# Editing a minibinder against the XisI protein

Target, the XisI protein from Cyanobacteriota: MDTRLRYQEIIKTILREHANFRNTIPDGYQSQILFDDERGGYLVLDIGWNENKYLHATPIHINLIGDKIWIQYDDTEEGVATDLLAAGVPKEDIVLGFRHPQVRQYTEFGTGLSGKDEGIVAESAVVRSA

Starting binder: QIFHDKYGDEKSIEKILEKYGKNPEYFEKVAERIILLFTEEELVKLAEKIAKFLESLGFKEIAKVFAKIAKKSGGKVLSTEENMKIAREELNN

A model of the two together, with the target as the first chain:
Amino acid sequence: MDTRLRYQEIIKTILREHANFRNTIPDGYQSQILFDDERGGYLVLDIGWNENKYLHATPIHINLIGDKIWIQYDDTEEGVATDLLAAGVPKEDIVLGFRHPQVRQYTEFGTGLSGKDEGIVAESAVVRSA
Amino acid sequence: QIFHDKYGDEKSIEKILEKYGKNPEYFEKVAERIILLFTEEELVKLAEKIAKFLESLGFKEIAKVFAKIAKKSGGKVLSTEENMKIAREELNN
């Protein structure tokens, strides 16, 4: 099986399970999954009303870019990377997208680079100017 | 004193500290790397815990940076640029 196709199936299975679990919580919110295989976009989305409080949030956002699984956002208790590792995804194929590129080398996961020296990433961070 | 450990925050800080050692010349760079390790929102929540962790490892000068971030934040998210400025001012480089 092509690595990308295998990773897509792993991601979808994991996110369906998270959404199903979140839908068991009696808080008035509904969890949805949104998958775009063509663009490699995978979301869990929470929407709804708890009394007078409205929620619209994305607790899990994963991008599949090439053969790398990018965790762009993760509000889960144990971390969605735990599920990916358990499904057999090697650490170097998981990238913490919410970590600055210059410090990804200090994580347990991949940097997103195509096999070049991890020190090639420029030291200057992209800082949004006012 | 224990961070949210789902992504190895303490191990990542230790790797940064190990790479640069105890040389005060590098304390500002160490503080900058630790600031970059977290999102701006995470730092609001974790800065005091980060300070206590650094103190427990014997890095009091660096810990003061994160204690000041926690104090200046007061629950408000500071930008990465503002947090970097605090590090430079506290470590006087």
């Amino acid at each position: 099986m092509d690595t990308r196709l295998r990773y897509q199936e792993i991601i979808k299975t994991i996110l369906r399970e998270h959404a199903n679990f979140r839908n068991t919580i009696p808080d008035g919110y509904q969890s949805q999954i949104l998958f775009d295989d063509e663009r490699g976009g995978y979301l869990v989305l929470d929407i709804g009303w708890n009394e007078n409080k409205y929620l619209h949030a994305t607790p899990i956002h994963i991008n599949l870019i090439g053969d790398k699984i990018w965790i762009q956002y993760d509000d889960t208790e144990e971390g969605v990377a735990t599920d990916l590792l358990a499904a057999g995804v090697p650490k170097e194929d998981i990238v913490l997208g919410f970590r600055h590129p210059q410090v990804r080398q200090y994580t347990e996961f991949g940097t997103g680079l195509s096999g070049k020296d991890e020190g090639i990433v420029a030291e200057s961070a992209v800082v949004r100017s006012a | 004193q224990i961070f949210h450990d789902k992504y190895g925050d303490e191990k990542s800080i230790e790797k940064i500290l190990e790479k640069y050692g105890k040389n005060p010349e590098y304390f500002e760079k160490v503080a900058e790397r630790i600031i970059l390790l977290f999102t701006e929102e995470e730092l609001v929540k974790l800065a005091e815990k980060i300070a206590k962790f650094l103190e427990s490892l014997g890095f009091k000068e660096i810990a003061k940076v994160f204690a000041k971030i926690a104090k200046k934040s007061g629950g408000k998210v500071l930008s990465t640029e503002e947090n970097m400025k605090i590090a430079r001012e506290e470590l006087n480089n």

All structures and binding outcomes here are computed predictions, not measurements.

## Design 1

Problem: The binder's I16, in helix 1, rests against target Y106, and its L36, in helix 2, against target H100 and V103. Are I16→M and L36→S together expected to enhance or reduce affinity?

Solution: They are expected to reduce it, so the starting binder remains the incumbent, the best design so far. No reliable binding pose emerges. Small, polar serine probably loses leucine's nonpolar packing, though methionine may also contribute.

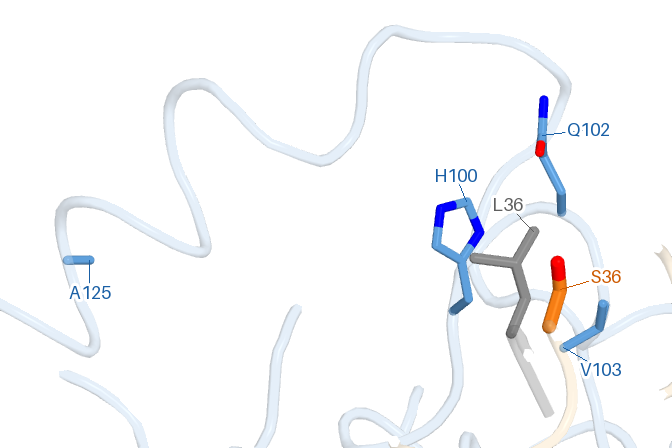
L36→S, with the old side chain in gray, the new one in orange, and target residues including H100 and V103 in blue. In every panel, a dashed line is a polar contact in that particular model; the description keeps to bonds found in a majority of the models.

## Design 2

Problem: Binder K15, in helix 1, touches target Y106. Binder L37, in helix 2, meets target V103 and hydrogen-bonds through its backbone to target R99. Are K15→E and L37→K neutral for binding?

Solution: No, they are predicted to be highly detrimental and are dropped. The binder cannot be placed with confidence. Lysine's charge may suit nonpolar V103 poorly, but the charge reversal at position 15 could matter too.

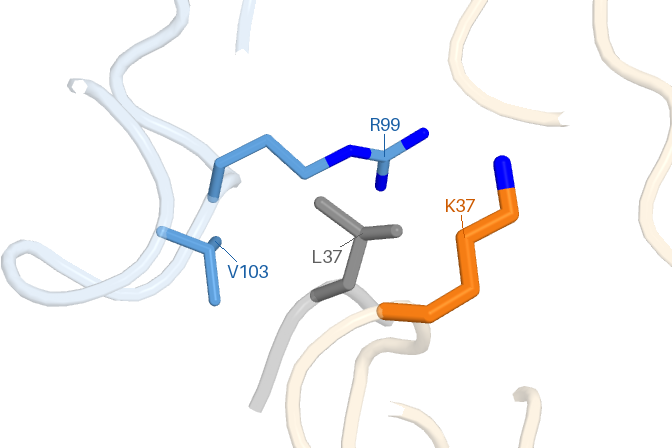
L37→K beside target R99 and V103.

## Design 3

Problem: Binder K19, in helix 1, lies against target Y106 and hydrogen-bonds to it, while binder L36 contacts target H100 and V103. Do K19→W and L36→Q loosen the binder's hold?

Solution: Yes, the predicted hold is much weaker, and the incumbent stays. The pose is uncertain. Tryptophan's bulk, or a polar glutamine where leucine packed, could be responsible.

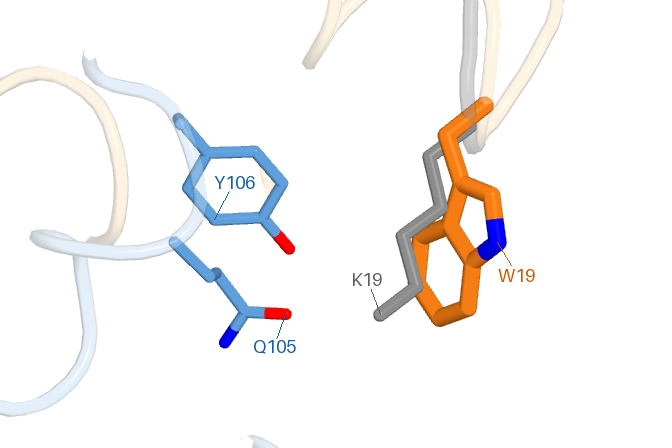
K19→W, laid onto the earlier design's pose, near target Q105 and Y106.

## Design 4

Problem: In binder helix 1, S12 and I16 both touch target Y106, and S12 hydrogen-bonds to its backbone. Which way does binding move with S12→E and I16→R?

Solution: Sharply downward in the prediction, so neither is kept. No dependable complex is modelled. Long, charged side chains plausibly fit badly where a small hydroxyl and a hydrocarbon met the tyrosine.

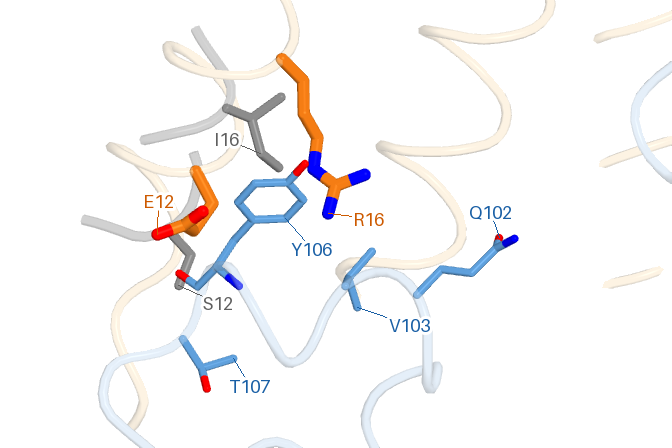
S12→E and I16→R with target Q102, V103, Y106 and T107.

## Design 5

Problem: H4, in the binder's opening loop, has no consistent target contact, whereas S12 bonds to the backbone of target Y106. Should H4→K with S12→F raise or lower affinity?

Solution: The pair is expected to lower it and is discarded. The binder's placement is unresolved. Phenylalanine cannot supply serine's side-chain hydrogen bond, making it the likelier cause, although it is not tested alone.

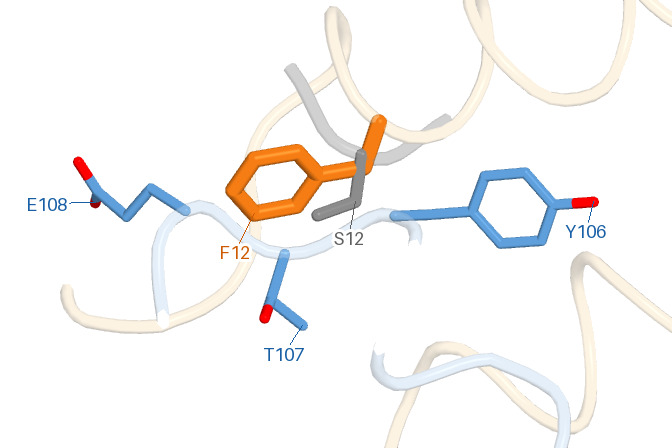
S12→F near target Y106, T107 and E108.

## Design 6

Problem: Binder F27, in helix 2, makes no lasting contact with the target. Is F27→Y neutral as far as binding goes?

Solution: No, it is predicted to be beneficial, and this design becomes the incumbent. Tyrosine adds a hydroxyl but no stable target contact, so the contacts do not explain the gain.

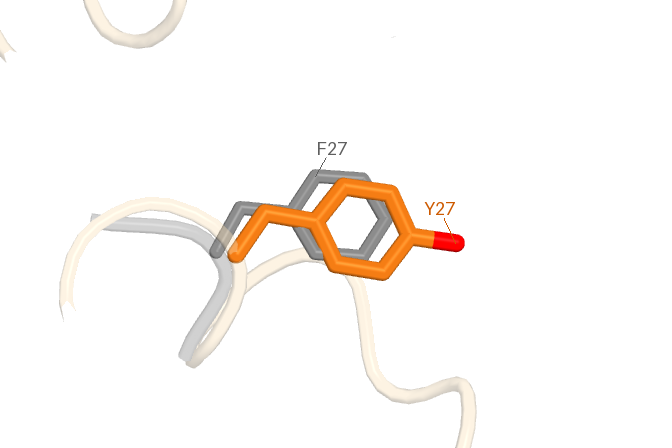
F27→Y, with no target residue close enough to draw.

## Design 7

Problem: Binder loop residue Y7 hydrogen-bonds to target D74 and nestles among target A81, L96, F98 and F109. Binder Y20, in helix 1, grazes target Y106. Do Y7→N and Y20→L weaken the hold?

Solution: Yes, the modelled hold is reduced, and the incumbent stands. N7 retains only F98, L20 still grazes Y106, and binder K19 loses its hydrogen bond to Y106. Asparagine seems too small and polar to fill this largely hydrophobic pocket.

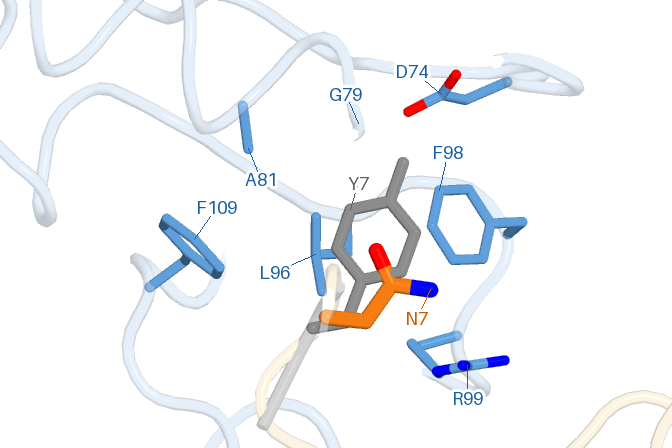
Y7→N among target residues including D74, L96, F98 and F109.

## Design 8

Problem: Binder I16 presses on target Y106 from helix 1. In which direction does I16→T move binding?

Solution: Predicted binding falls steeply, and the edit is rejected. No trustworthy pose remains. Threonine is branched like isoleucine but smaller and more polar, so this lone edit suggests that nonpolar bulk against the ring matters.

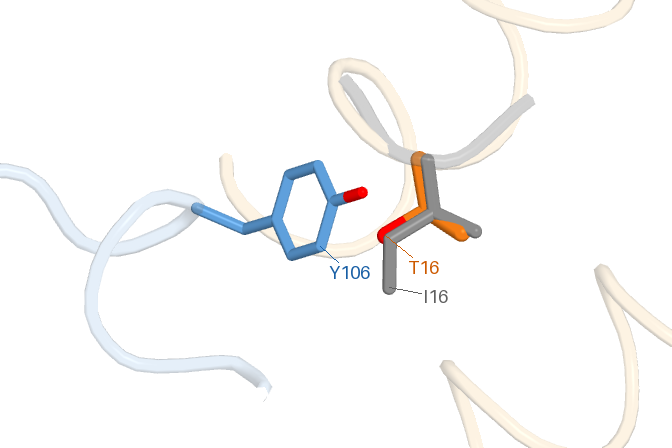
I16→T beside target Y106.

## Design 9

Problem: Binder Y7 fills the target pocket by D74, and binder L37 meets target R99 and V103. Are Y7→V and L37→K expected to enhance or reduce affinity?

Solution: They are expected to reduce it greatly, and both are dropped. The complex cannot be modelled reliably. Valine lacks tyrosine's reach and hydroxyl, and lysine again puts charge in a nonpolar contact, so either may be at fault.

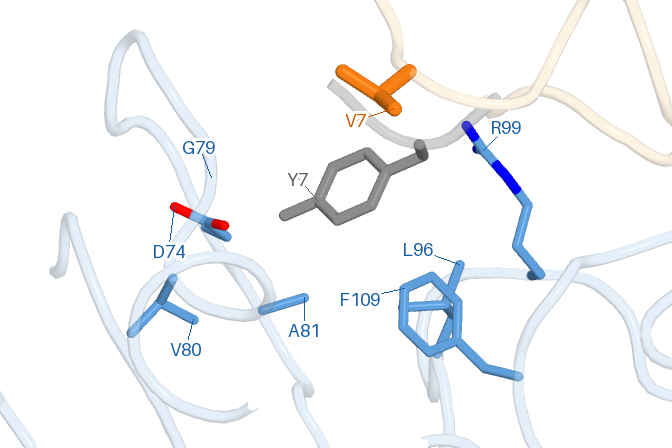
Y7→V, laid onto the earlier design's pose, near target D74, A81, L96 and F109.

## Design 10

Problem: Binder G8, in the opening loop, has no regular target partner, and R33, in helix 2, leans on target V103. Are G8→I and R33→L neutral?

Solution: No, they are computed to be beneficial, and both enter the incumbent. I8 lies along target R99, L33 keeps the V103 contact, and binder Y7 gains a hydrogen bond to the backbone of target A81. Better nonpolar packing apparently outweighs the loss of the binder's salt bridges from D9 to target R99 and from K11 to target E108, and of its K19 hydrogen bond to target Y106.

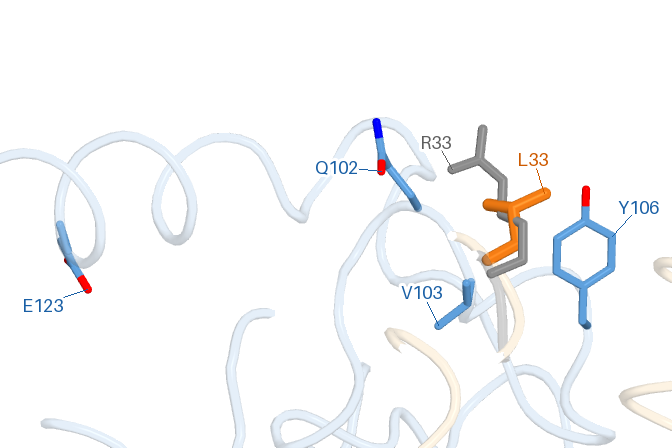
R33→L with target Q102, V103, Y106 and E123.

## Design 11

Problem: Binder Y7 now hydrogen-bonds to target D74 and the backbone of target V80 and A81, while binder L33 touches target V103. Do Y7→L and L33→R reduce the binder's grip?

Solution: Yes, the predicted grip is far weaker, leaving the incumbent in place. No convincing pose is found. Earlier incumbents tolerate R33, so suspicion falls mainly on L7, which is hydrophobic but has neither ring nor hydroxyl.

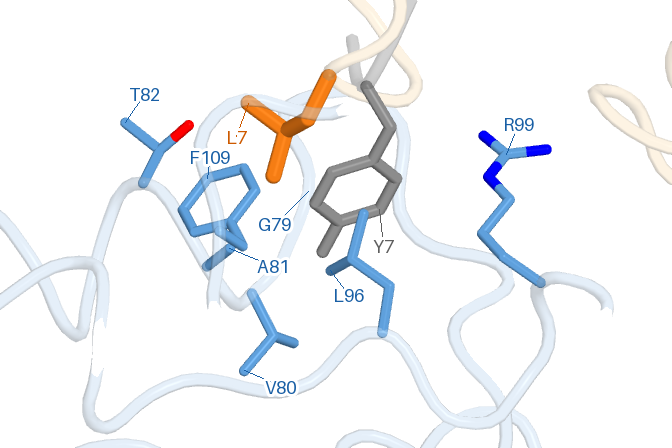
Y7→L near target V80, A81, L96 and F109.

## Design 12

Problem: Binder K19 now only brushes target Q105 and Y106, and binder loop residue F59 has no persistent target contact. Where does binding go with K19→E and F59→Y?

Solution: Upward, by prediction, giving a new incumbent. E19 sits against Y106 and hydrogen-bonds to it, plausibly accepting from its hydroxyl, while Y59 gains no partner. This points to E19, though the edits are not separated.

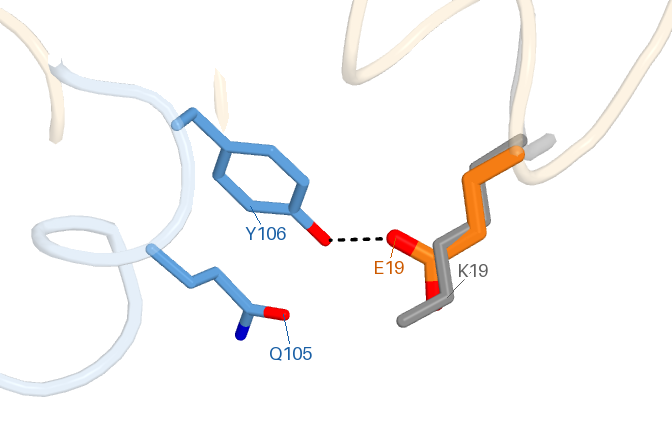
K19→E beside target Q105 and Y106.

## Design 13

Problem: Binder S12 and E19 both hydrogen-bond to target Y106, the serine to its backbone. Should S12→I and E19→K strengthen or weaken affinity?

Solution: They are expected to weaken it markedly and are not kept. I12 touches Y106 and K19 skims target Q105 and Y106, but neither hydrogen-bonds, and binder K15 loses a bond to the backbone of target T107. These losses probably outweigh a new salt bridge from binder D5 to target R99 and new packing of binder K6 and L36 against target D74 and Q102, respectively.

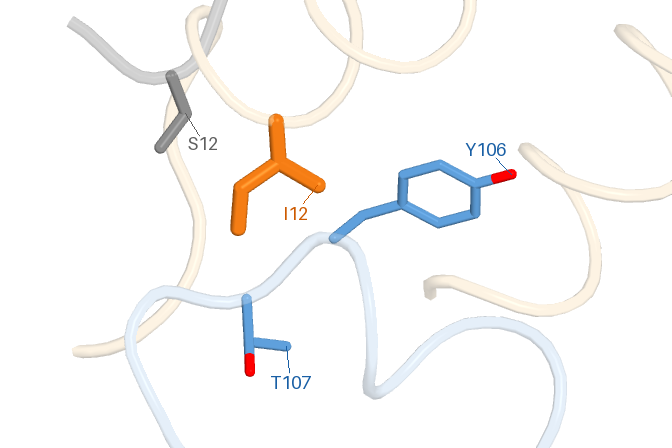
S12→I next to target Y106 and T107.

## Design 14

Problem: Neither L46 nor L57, both in binder helix 3, consistently touches the target. Are L46→N and L57→K neutral for binding?

Solution: No, they are predicted to help, and both join the incumbent. Neither polar replacement engages the target. Elsewhere, binder D5 gains a salt bridge to target R99, and binder K15 loses its bond to the backbone of target T107. The benefit is presumably indirect, and the contacts leave its cause unclear.

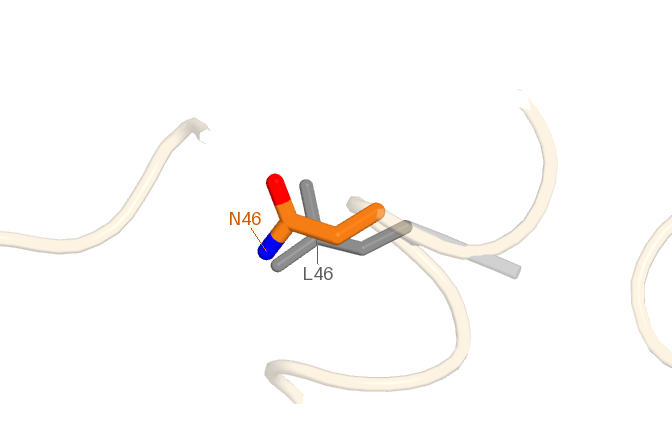
L46→N, with no target residue near enough to show.

## Design 15

Problem: Binder K15 lies against target Y106, and binder L37 touches target V103 while its backbone bonds to target R99. Do K15→L and L37→V loosen the hold?

Solution: Yes, the computed hold is reduced, so the incumbent stays. Those contacts survive and binder S12 adds packing against Y106, but binder D5 loses its salt bridge to R99. That loss, or a looser fit of the shorter valine, may account for the decline.

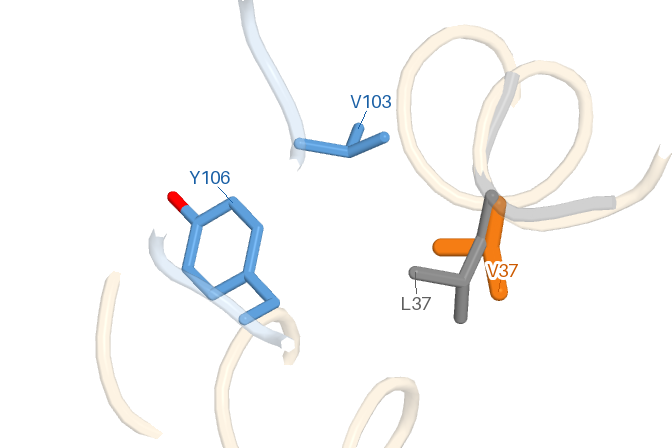
L37→V with target V103 and Y106.

## Design 16

Problem: In binder helix 1, K15 contacts target Y106 and E19 hydrogen-bonds to it. Which direction does binding take with K15→S and E19→V?

Solution: Downward in the model, and the pair is set aside. S15 still reaches Y106, but V19 hardly does. Valine's inability to replace glutamate's hydrogen bond is a likely reason, though serine's smaller surface may share the blame.

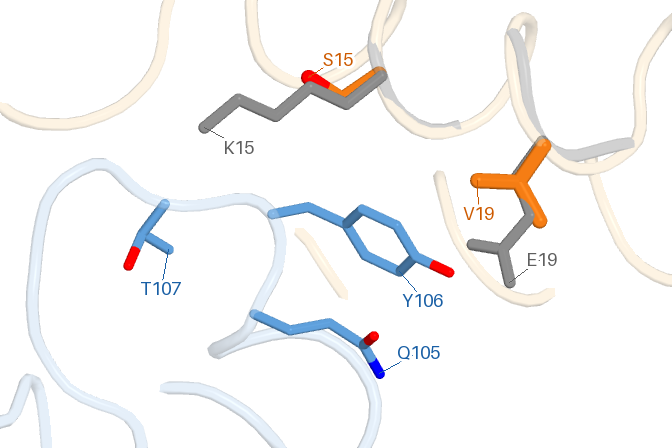
K15→S and E19→V near target Q105, Y106 and T107.

## Design 17

Problem: Binder loop residue I8 rests on target R99. Is I8→Y expected to enhance or reduce affinity?

Solution: It is expected to reduce it, so I8 is retained. Y8 makes only glancing contact with R99. Aromatic rings can stack on arginine, but this spot seems to suit a compact, branched side chain better.

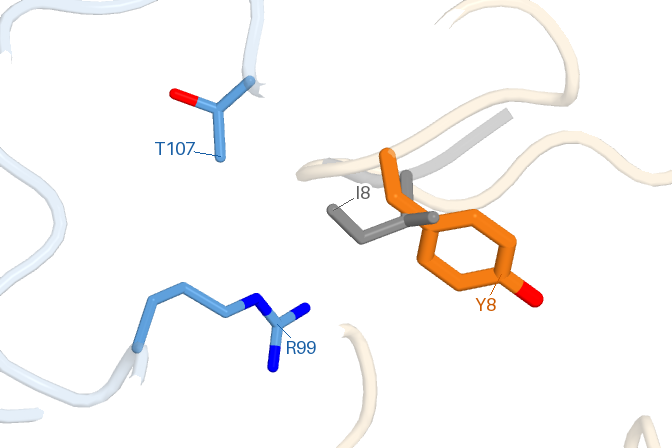
I8→Y beside target R99 and T107.

## Design 18

Problem: In binder helix 2, L33 touches target V103 and Y106, and L36 touches target H100 and V103. Are L33→M and L36→M neutral?

Solution: No, they are predicted to be strongly detrimental, and the incumbent is unchanged. The methionines reach the same residues, so the contacts do not explain the drop. Their more flexible chains may pack less snugly than leucine.

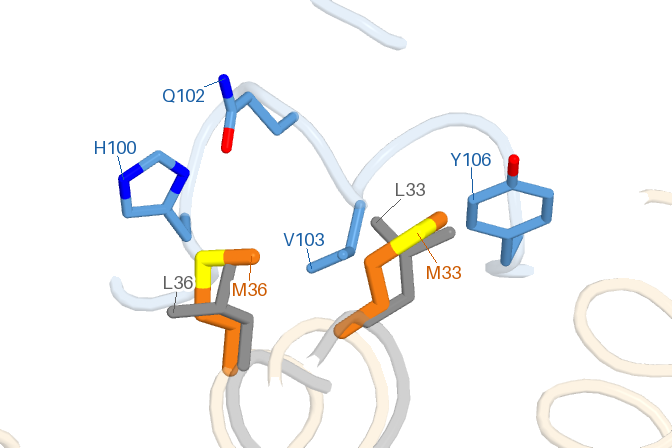
L33→M and L36→M with target H100, Q102, V103 and Y106.

## The final design and what the target favors

Design 14 is the overall best, with a confidently modelled interface and far better predicted binding than the start. It carries G8→I, K19→E, F27→Y, R33→L, L46→N, L57→K and F59→Y.

Final binder: QIFHDKYIDEKSIEKILEEYGKNPEYYEKVAELIILLFTEEELVKNAEKIAKFLESKGYKEIAKVFAKIAKKSGGKVLSTEENMKIAREELNN

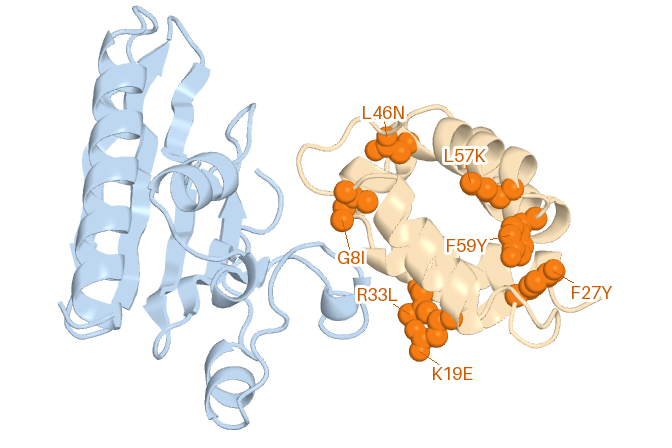
The whole final complex, with the target in pale blue, the binder in pale orange, and side chains that differ from the start as orange spheres.

In the binder's opening loop, the predictions favor tyrosine at position 7, which packs among target L96, F98 and F109 while hydrogen-bonding to target D74 and the nearby backbone. Beside it, K6 bonds to the backbone of target D74 and T76, and a branched, nonpolar I8 meets target R99, which also forms salt bridges with binder D5 and E42.

Around target Y106, they favor a helix offering a small hydrogen-bonding serine at 12, lysine at 15, a hydrophobic isoleucine at 16 and a hydrogen-bond acceptor such as glutamate at 19. Over target V103 and its neighbors, they favor binder leucines at 33, 36 and 37.

The predictions argue against shrinking binder Y7, making position 16 polar, enlarging S12 or I8, and exchanging those leucines for polar, shorter or more flexible residues. Among these interface preferences, only those at 8 and 16 rest on single edits, and the others are inferred from pairs.